# A nanobody against a DnaA-like protein from Pedobacter

The target is a DnaA-like protein from Pedobacter, or possibly one domain of it.

Target sequence: MKPVHIMEMVAEVCGVTTADMQGASRLPDILFAKYITVMILTEDQTADSEIIALFPKHNRIGILYHCRDAFNDLILYNRLFKNWYLESIKRLGDD

Starting nanobody, numbered sequentially along the chain: QVQLVESGGGLVQAGGSLRLSCTASGRHFRIFAFAWFRQAPGKERDRVSAISSNGGDTWYHDSVKGRFTISRDNAKNTVYLQMNSLKPEDTAVYYCAAIPLFSETREEDYLYWGQGTQVTVSS

This is the structural model for those sequences.
């Protein structure tokens, strides 16, 4: 699955839009979708440059480090975040 | 859809070795952590070993630590369980299972399961 299609699927799971994910919003649901997308692409061994290209407004490598750090914290403590991640992975496995 | 197929089971004498393989179909093998479970007759199914998506973290049940080694080959979409110094107590059906999070241990959190392969260790 192409990286943009993974982002679209995660947006659907989280109830947000890809436009919001690529923008500057700091709303929790939008941040969650972004963190999940970056981590899934990281685990699927998508090149860092391809992942960064999904977020052209903000940062280069720094977006990856931030999203990965946020994921590692949220996955331990936030039940909604974990459930959205698990649903996203299930959809990829069922694809 | 992800499908898991185990192989490498069989009959072996105590002290012997077997290597189990779990080959995954589907596009996204790399995103999953994997575990091996086993179930002896009349017993609960127990987690034996697990490996993270990037292979950097592994876990072993105390009963197999030092004797079993889990590994994965992402190029072949395959997870392995090298079982050495086998004991009659290791006799069970062995299952490969996939989960998104290495840190999750509960059986109900595993999304995909193989059909199992029988390992029988004779005394």
């Amino acid at each position: 699955m192409k990286p943009v299609h993974i982002m679209e699927m995660v947006a659907e799971v989280c109830g947000v839009t890809t436009a919001d994910m690529q923008g500057a919003s700091r709303l929790p649901d939008i941040l969650f979708a972004k963190y999940i997308t970056v981590m899934i692409l990281t685990e699927d061994q998508t090149a860092d440059s391809e992942i960064i290209a999904l977020f052209p407004k903000h940062n280069r490598i720094g977006i990856l480090y931030h999203c990965r750090d946020a994921f590692n914290d949220l996955i331990l403590y936030n039940r909604l975040f974990k459930n959205w991640y698990l649903e996203s992975i299930k959809r990829l496995g069922d694809d | 859809q992800v499908q898991l197929v185990e192989s490498g089971g069989g009959l072996v004498q105590a002290g012997g070795s077997l290597r189990l393989s779990c080959t995954a179909s589907g596009r996204h093998f790399r995103i999953f952590a994997f575990a091996w479970f086993r179930q002896a007759p009349g017993k609960e199914r127990d987690r034996v070993s697990a490996i993270s998506s990037n292979g950097g973290d592994t876990w072993y049940h105390d009963s197999v630590k030092g004797r079993f080694t889990i590994s994965r080959d992402n190029a072949k979409n395959t997870v392995y369980l090298q079982m050495n110094s086998l004991k009659p107590e290791d006799t069970a059906v062995y299952y490969c299972a996939a989960i998104p999070l290495f840190s999750e241990t509960r059986e109900e959190d595993y999304l995909y399961w193989g059909q199992g392969t029988q390992v029988t260790v004779s005394s």

All the structures and binding effects described here were computed, and none was measured.

## CDR1 and the target's Ile89 and Gly93

The first variant put asparagine in place of Phe32 in the nanobody's CDR1, and predicted affinity fell sharply. The phenylalanine ring had rested against the target's Ile89 and Gly93, whereas the variant could not be placed on the target with confidence. Asparagine is smaller and polar, so it was probably a poor cover for this nonpolar surface. The starting sequence remained the working design.

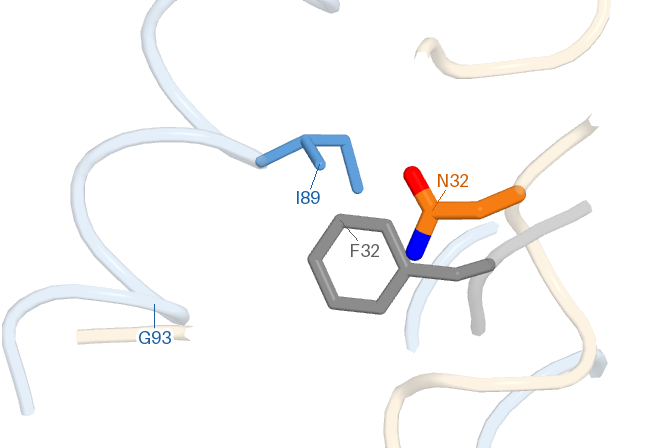
Asparagine in place of Phe32 near the target's Ile89 and Gly93, with the old side chain in gray, the new one in orange and target residues in blue. Here and below, any dashes link polar atoms that lie close in one sampled model; the text goes by what most predictions agree on, which may be fewer bonds.

Tryptophan in place of the nanobody's Phe32 was also computed to be strongly unfavorable. Again no reliable binding geometry emerged, so there were no new contacts to inspect. Since tryptophan is aromatic too, a ring alone was evidently not enough. Together, the two replacements suggested that the space beside the target's Ile89 and Gly93 suited both the size and the nonpolar character of phenylalanine, which stayed.

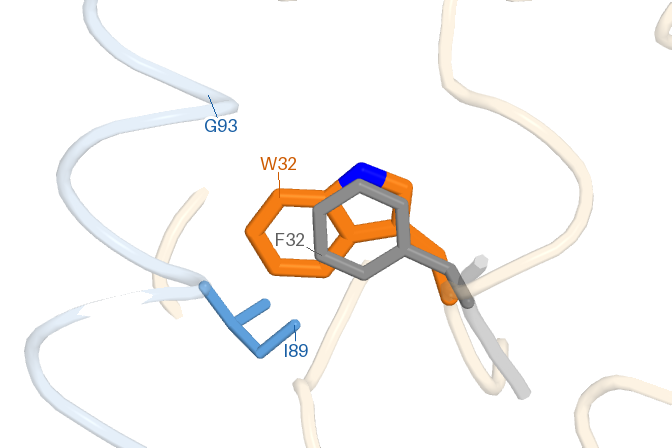
Tryptophan in place of Phe32, shown with the target's Ile89 and Gly93.

## CDR3 and the helical face around the target's Tyr85

In CDR3, tyrosine in place of Pro100 was expected to reduce affinity greatly. The compact proline had sat against the target's Tyr85, Leu86 and Ile89, and with tyrosine the arrangement of the complex became uncertain. One plausible reading is that the loop ran too close to the target helix to admit a long, rigid side chain. The replacement was dropped.

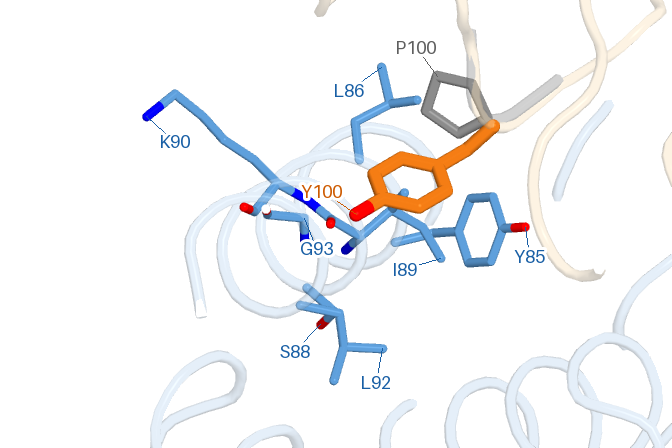
Tyrosine in place of Pro100, with the variant overlaid on the earlier design's pose beside the target's Tyr85, Leu86, Ser88, Ile89, Lys90, Leu92 and Gly93.

One residue along the loop, tyrosine in place of Leu101 made predicted affinity fall. Leucine had nestled among the target's Ile75, Lys82, Tyr85 and Leu86. Tyrosine kept Ile75 and reached the target's Phe71, but left the others behind.

The rest of the interface shifted as well. The nanobody's Ser53 gained a hydrogen bond to the target's Glu43, and its Pro100 backbone gained one to the target's Tyr85. At the nanobody's N-terminus, Val2 lost its hold on the target's Gly93, and Gln1 moved its backbone hydrogen bond from the target's Asp95 to Gly93. The flat ring seemed to fit the hollow less well than a branched aliphatic chain, so leucine was retained.

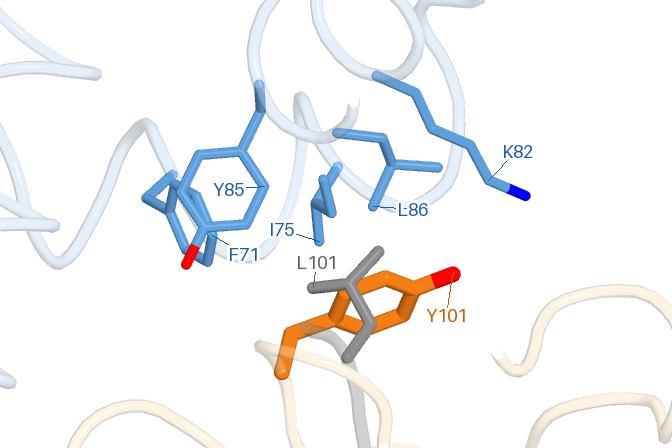
Tyrosine in place of Leu101, shown with the target's Phe71, Ile75, Lys82, Tyr85 and Leu86.

With phenylalanine in place of the nanobody's Pro100, predicted affinity dropped steeply. Proline's contacts with the target's Tyr85, Leu86 and Ile89 gave way to a complex too uncertain to interpret. Phenylalanine is tyrosine without the hydroxyl, so the trouble they shared probably lay in the bulk of the ring. The working design was unchanged.

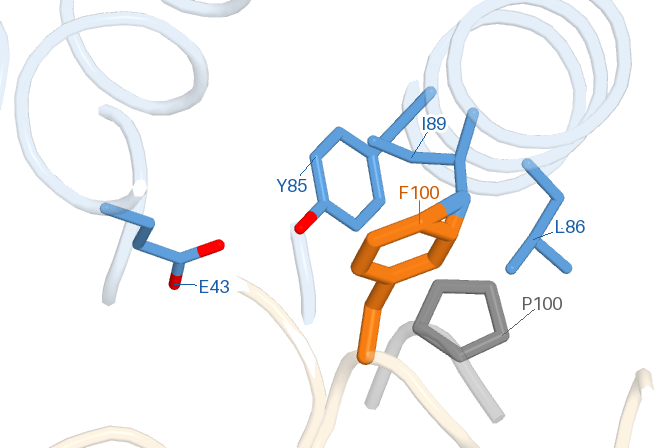
Phenylalanine in place of Pro100, shown with the target's Glu43, Tyr85, Leu86 and Ile89.

Serine in place of the nanobody's Leu101 was computed to be highly unfavorable. This variant had no dependable placement either. A short, polar side chain would presumably leave vacant the space that leucine filled among the target's Ile75, Lys82, Tyr85 and Leu86. Leucine stayed, having fared better than both a larger residue and a smaller one.

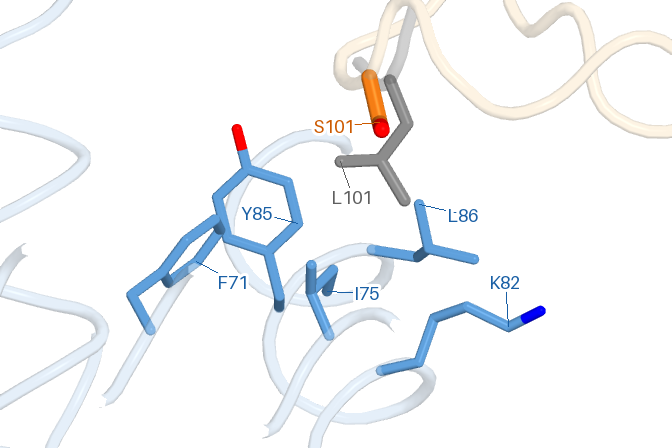
Serine in place of Leu101, with the variant superimposed on the earlier design's pose near the target's Phe71, Ile75, Lys82, Tyr85 and Leu86.

The next variant had glycine in place of the nanobody's Pro100, and predicted affinity rose. Glycine only grazed the target's Tyr85, Leu86 and Ile89, where proline had made firm contact, so the contacts alone did not explain the gain. Removing the ring may have relieved crowding, or allowed a backbone shape that other residues adopt less easily. Either would be consistent with the results for the aromatic side chains here. Gly100 entered the working design.

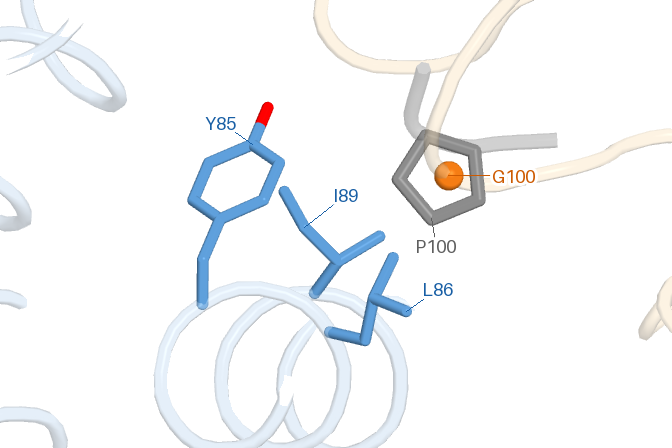
Glycine in place of Pro100, shown with the target's Tyr85, Leu86 and Ile89.

## CDR1 and the patch around the target's Leu92

Back in CDR1, tryptophan in place of His28 was expected to enhance affinity. Histidine had touched the target's Met1 and Leu92, with hydrogen bonds to the Met1 backbone and to Asp44. Tryptophan gave up those bonds and lay against the target's Ile6, Ile40, Asp44 and Leu92.

Its neighbor in the nanobody, Arg27, took over the polar partners, making a salt bridge with the target's Asp44 and both touching Met1 and hydrogen bonding to its backbone. Meanwhile the nanobody's Arg30 lost contact with the target's Asp44, and its Ile31 with Glu43 and Asp44. The gain probably came from the broad indole ring covering more hydrophobic surface, perhaps helped by the new salt bridge. Trp28 was carried forward alongside Gly100.

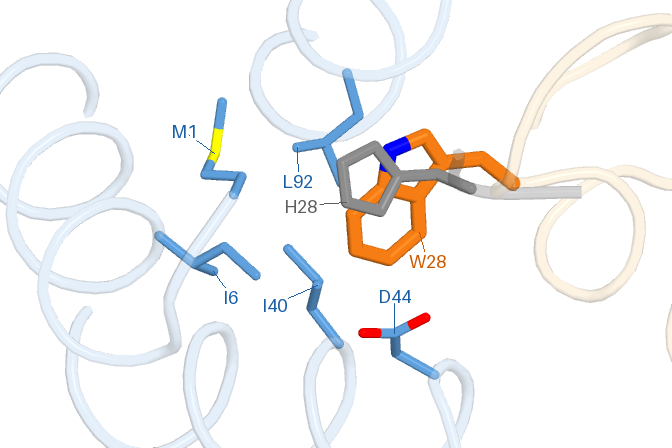
Tryptophan in place of His28, shown with the target's Met1, Ile6, Ile40, Asp44 and Leu92.

## CDR3 and the target's Lys82 and Leu86

Serine in place of the nanobody's Gly100 brought a large fall in predicted affinity. Where glycine had only brushed the helix, serine pressed against the target's Ile89, and the nanobody's Leu101 lost contact with the target's Leu86. Even this small side chain may have nudged the loop enough to loosen the leucine next door. Glycine was kept.

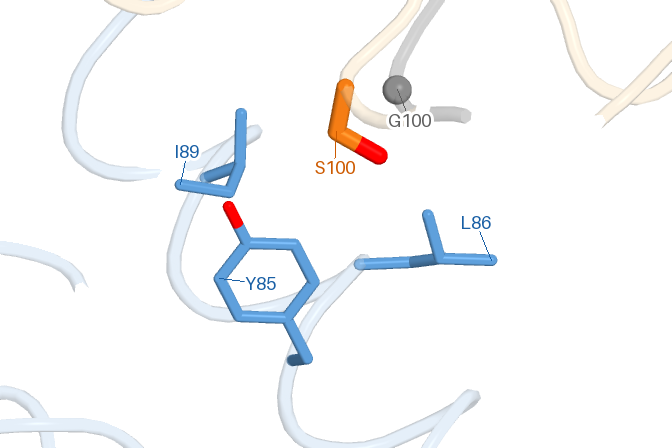
Serine in place of Gly100, shown with the target's Tyr85, Leu86 and Ile89.

Further along CDR3, threonine in place of Glu104 was computed to be very unfavorable. Glutamate had formed a salt bridge with the target's Lys82, while threonine found no lasting partner on the target. It is shorter and uncharged, so losing the ion pair was the likely cause. Glu104 remained.

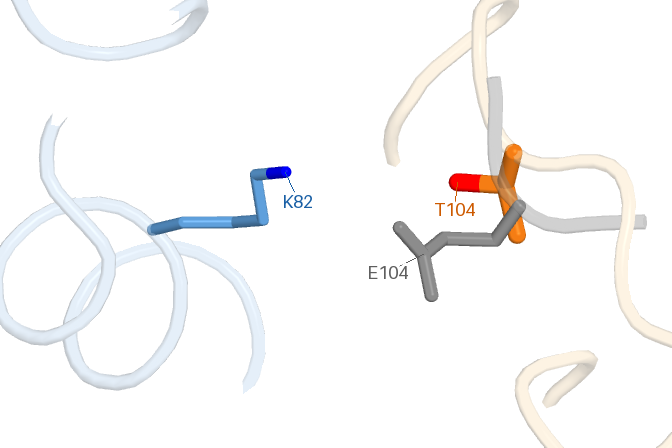
Threonine in place of Glu104, shown with the target's Lys82.

Predicted affinity also fell a long way with tryptophan in place of the nanobody's Glu104. The ring reached the target's Leu86, but the salt bridge was gone, and the nanobody's Leu101 no longer touched the target's Lys82. In CDR1, Trp28 and Ile31 both left the target's Ile40, picking up its Met1 and Leu92 respectively. Added hydrophobic contact apparently could not stand in for a negative charge facing the lysine, and the working design kept its glutamate.

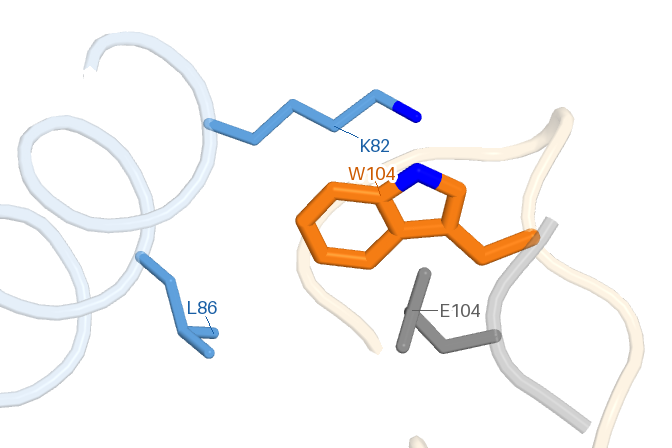
Tryptophan in place of Glu104, shown with the target's Lys82 and Leu86.

## CDR1 and the target's Glu43 to Gln45

Serine in place of the nanobody's Arg30 was computed to be favorable. Arginine had leaned on the target's Gln45 and hydrogen bonded to it, whereas serine bonded to the backbone of the target's Glu43. The nanobody's Trp28 gained contact with the target's Met1 and a hydrogen bond to the Leu92 backbone, and its Ile31 regained the target's Glu43. Both again left the target's Ile40.

A short side chain has less freedom to lose on binding than arginine does, and its bond to the target's backbone may have helped seat the loop. Ser30 joined Trp28 and Gly100 in the working design.

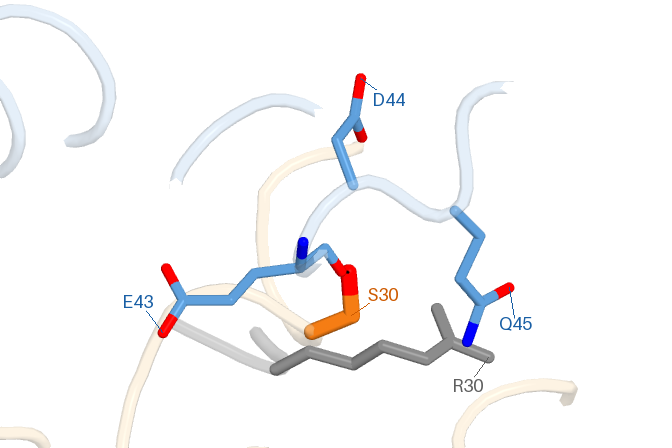
Serine in place of Arg30, shown with the target's Glu43, Asp44 and Gln45.

## CDR3 and the target's C-terminal helix

Tryptophan in place of the nanobody's Gly100 was expected to reduce affinity severely. Glycine had fitted beside the target's Tyr85, Leu86 and Ile89 while hardly touching them, but the tryptophan variant yielded no trustworthy complex. Like tyrosine and phenylalanine, it probably needed more room than the helix allowed, and it was discarded.

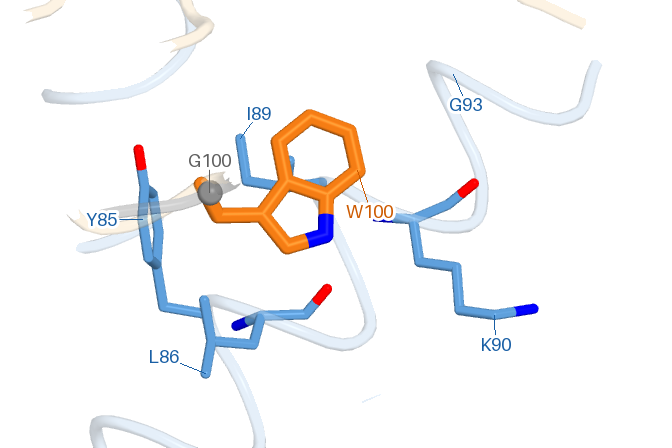
Tryptophan in place of Gly100, with the variant overlaid on the earlier design's pose beside the target's Tyr85, Leu86, Ile89, Lys90 and Gly93.

At the end of CDR3, histidine in place of Tyr112 lowered predicted affinity. Tyrosine had lain over the target's Gly93 and hydrogen bonded to both the backbone and the side chain of Asp94. Histidine made only glancing contact with either residue. Although it too can form hydrogen bonds, it seemed to lack the reach of tyrosine's hydroxyl, so Tyr112 stayed.

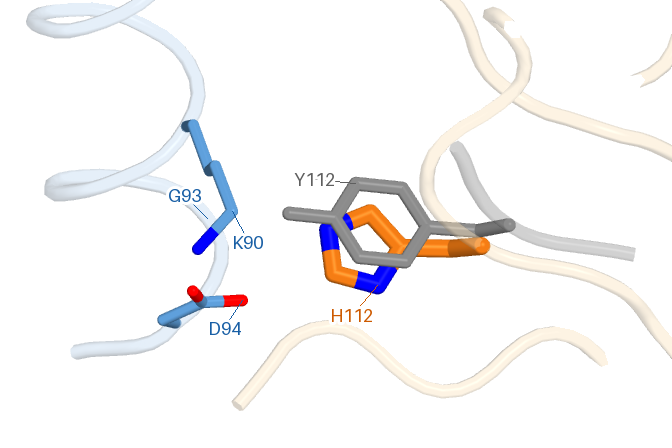
Histidine in place of Tyr112, shown with the target's Lys90, Gly93 and Asp94.

## CDR1 at the target's Glu43 backbone

When glycine stood in place of the nanobody's Ser30, predicted affinity fell. The hydrogen bond to the target's Glu43 backbone dwindled to a faint contact, and the nanobody's Ile31 lost touch with the target's Asp44. This suggested that serine's advantage over arginine involved its hydroxyl as well as its small size, though glycine's flexibility could also have loosened the loop. Serine was retained.

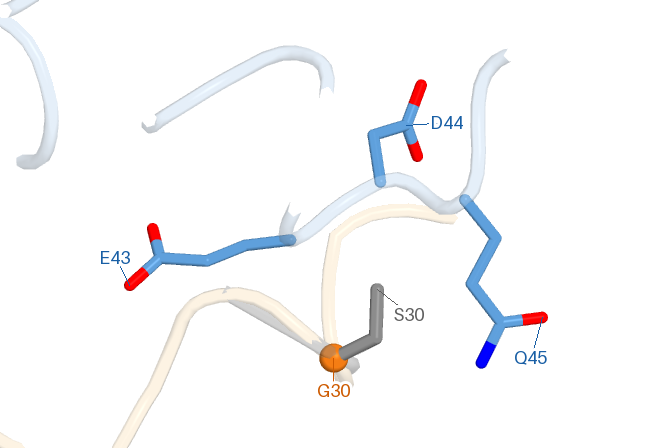
Glycine in place of Ser30, shown with the target's Glu43, Asp44 and Gln45.

## CDR3 and the hollow beside the target's Ile75

Serine in place of Leu101, now in a nanobody carrying Trp28, Ser30 and Gly100, was again computed to be strongly unfavorable. This time the contacts could be read. Serine merely skimmed the target's Ile75 and Leu86 and lost its Lys82 and Tyr85. The nanobody's Glu104 and Leu111 gained contact with the target's Lys82 and Lys90 respectively, which apparently did not make up for an underfilled hollow. Leucine stayed.

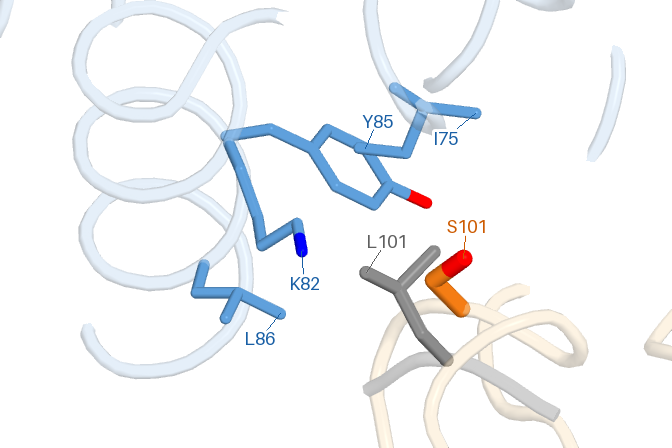
Serine in place of Leu101, shown with the target's Ile75, Lys82, Tyr85 and Leu86.

## The whole interface

The best design had tryptophan in place of His28, serine in place of Arg30 and glycine in place of Pro100. Its predicted affinity was far higher than that of the starting nanobody, and its interface was modelled with confidence.

Final sequence: QVQLVESGGGLVQAGGSLRLSCTASGRWFSIFAFAWFRQAPGKERDRVSAISSNGGDTWYHDSVKGRFTISRDNAKNTVYLQMNSLKPEDTAVYYCAAIGLFSETREEDYLYWGQGTQVTVSS

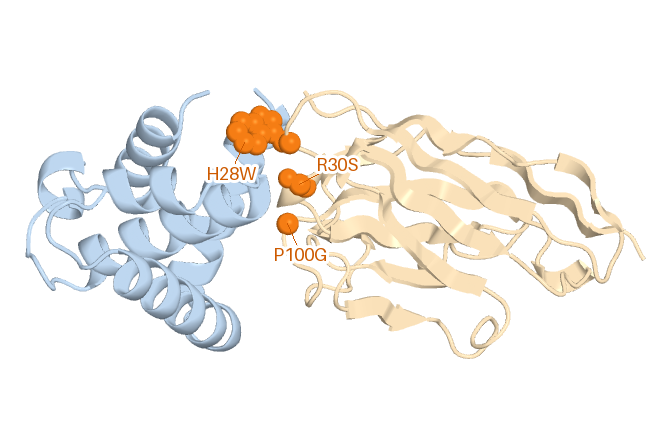
The whole final complex, with the target in pale blue, the nanobody in pale orange and the side chains that differ from the start as orange spheres.

In CDR1, the predictions favored a broad aromatic residue at position 28, against the target's Met1, Ile6 and Leu92. At position 30 they favored a short hydrogen bond donor for the target's Glu43 backbone, and at 32 a phenylalanine over its Ile89 and Gly93.

In CDR3, they favored glycine at 100, leucine at 101 to fill the hollow among the target's Ile75, Lys82, Tyr85 and Leu86, and glutamate at 104 to pair with that lysine. At 112, they favored a tyrosine long enough to reach the target's Asp94. The nanobody's Gln1, Val2, Arg27, Ile31 and Ser53 also met the target, but were never varied.

The predictions argued against side chains at nanobody position 100, polar or bulkier substitutes at 32 and 101, removing the charge at 104, and shortening 112 or stripping the hydroxyl from 30. Of the positions tried, only 28 rewarded extra bulk, so the modelled target favored a side chain matched to each site over simply more surface.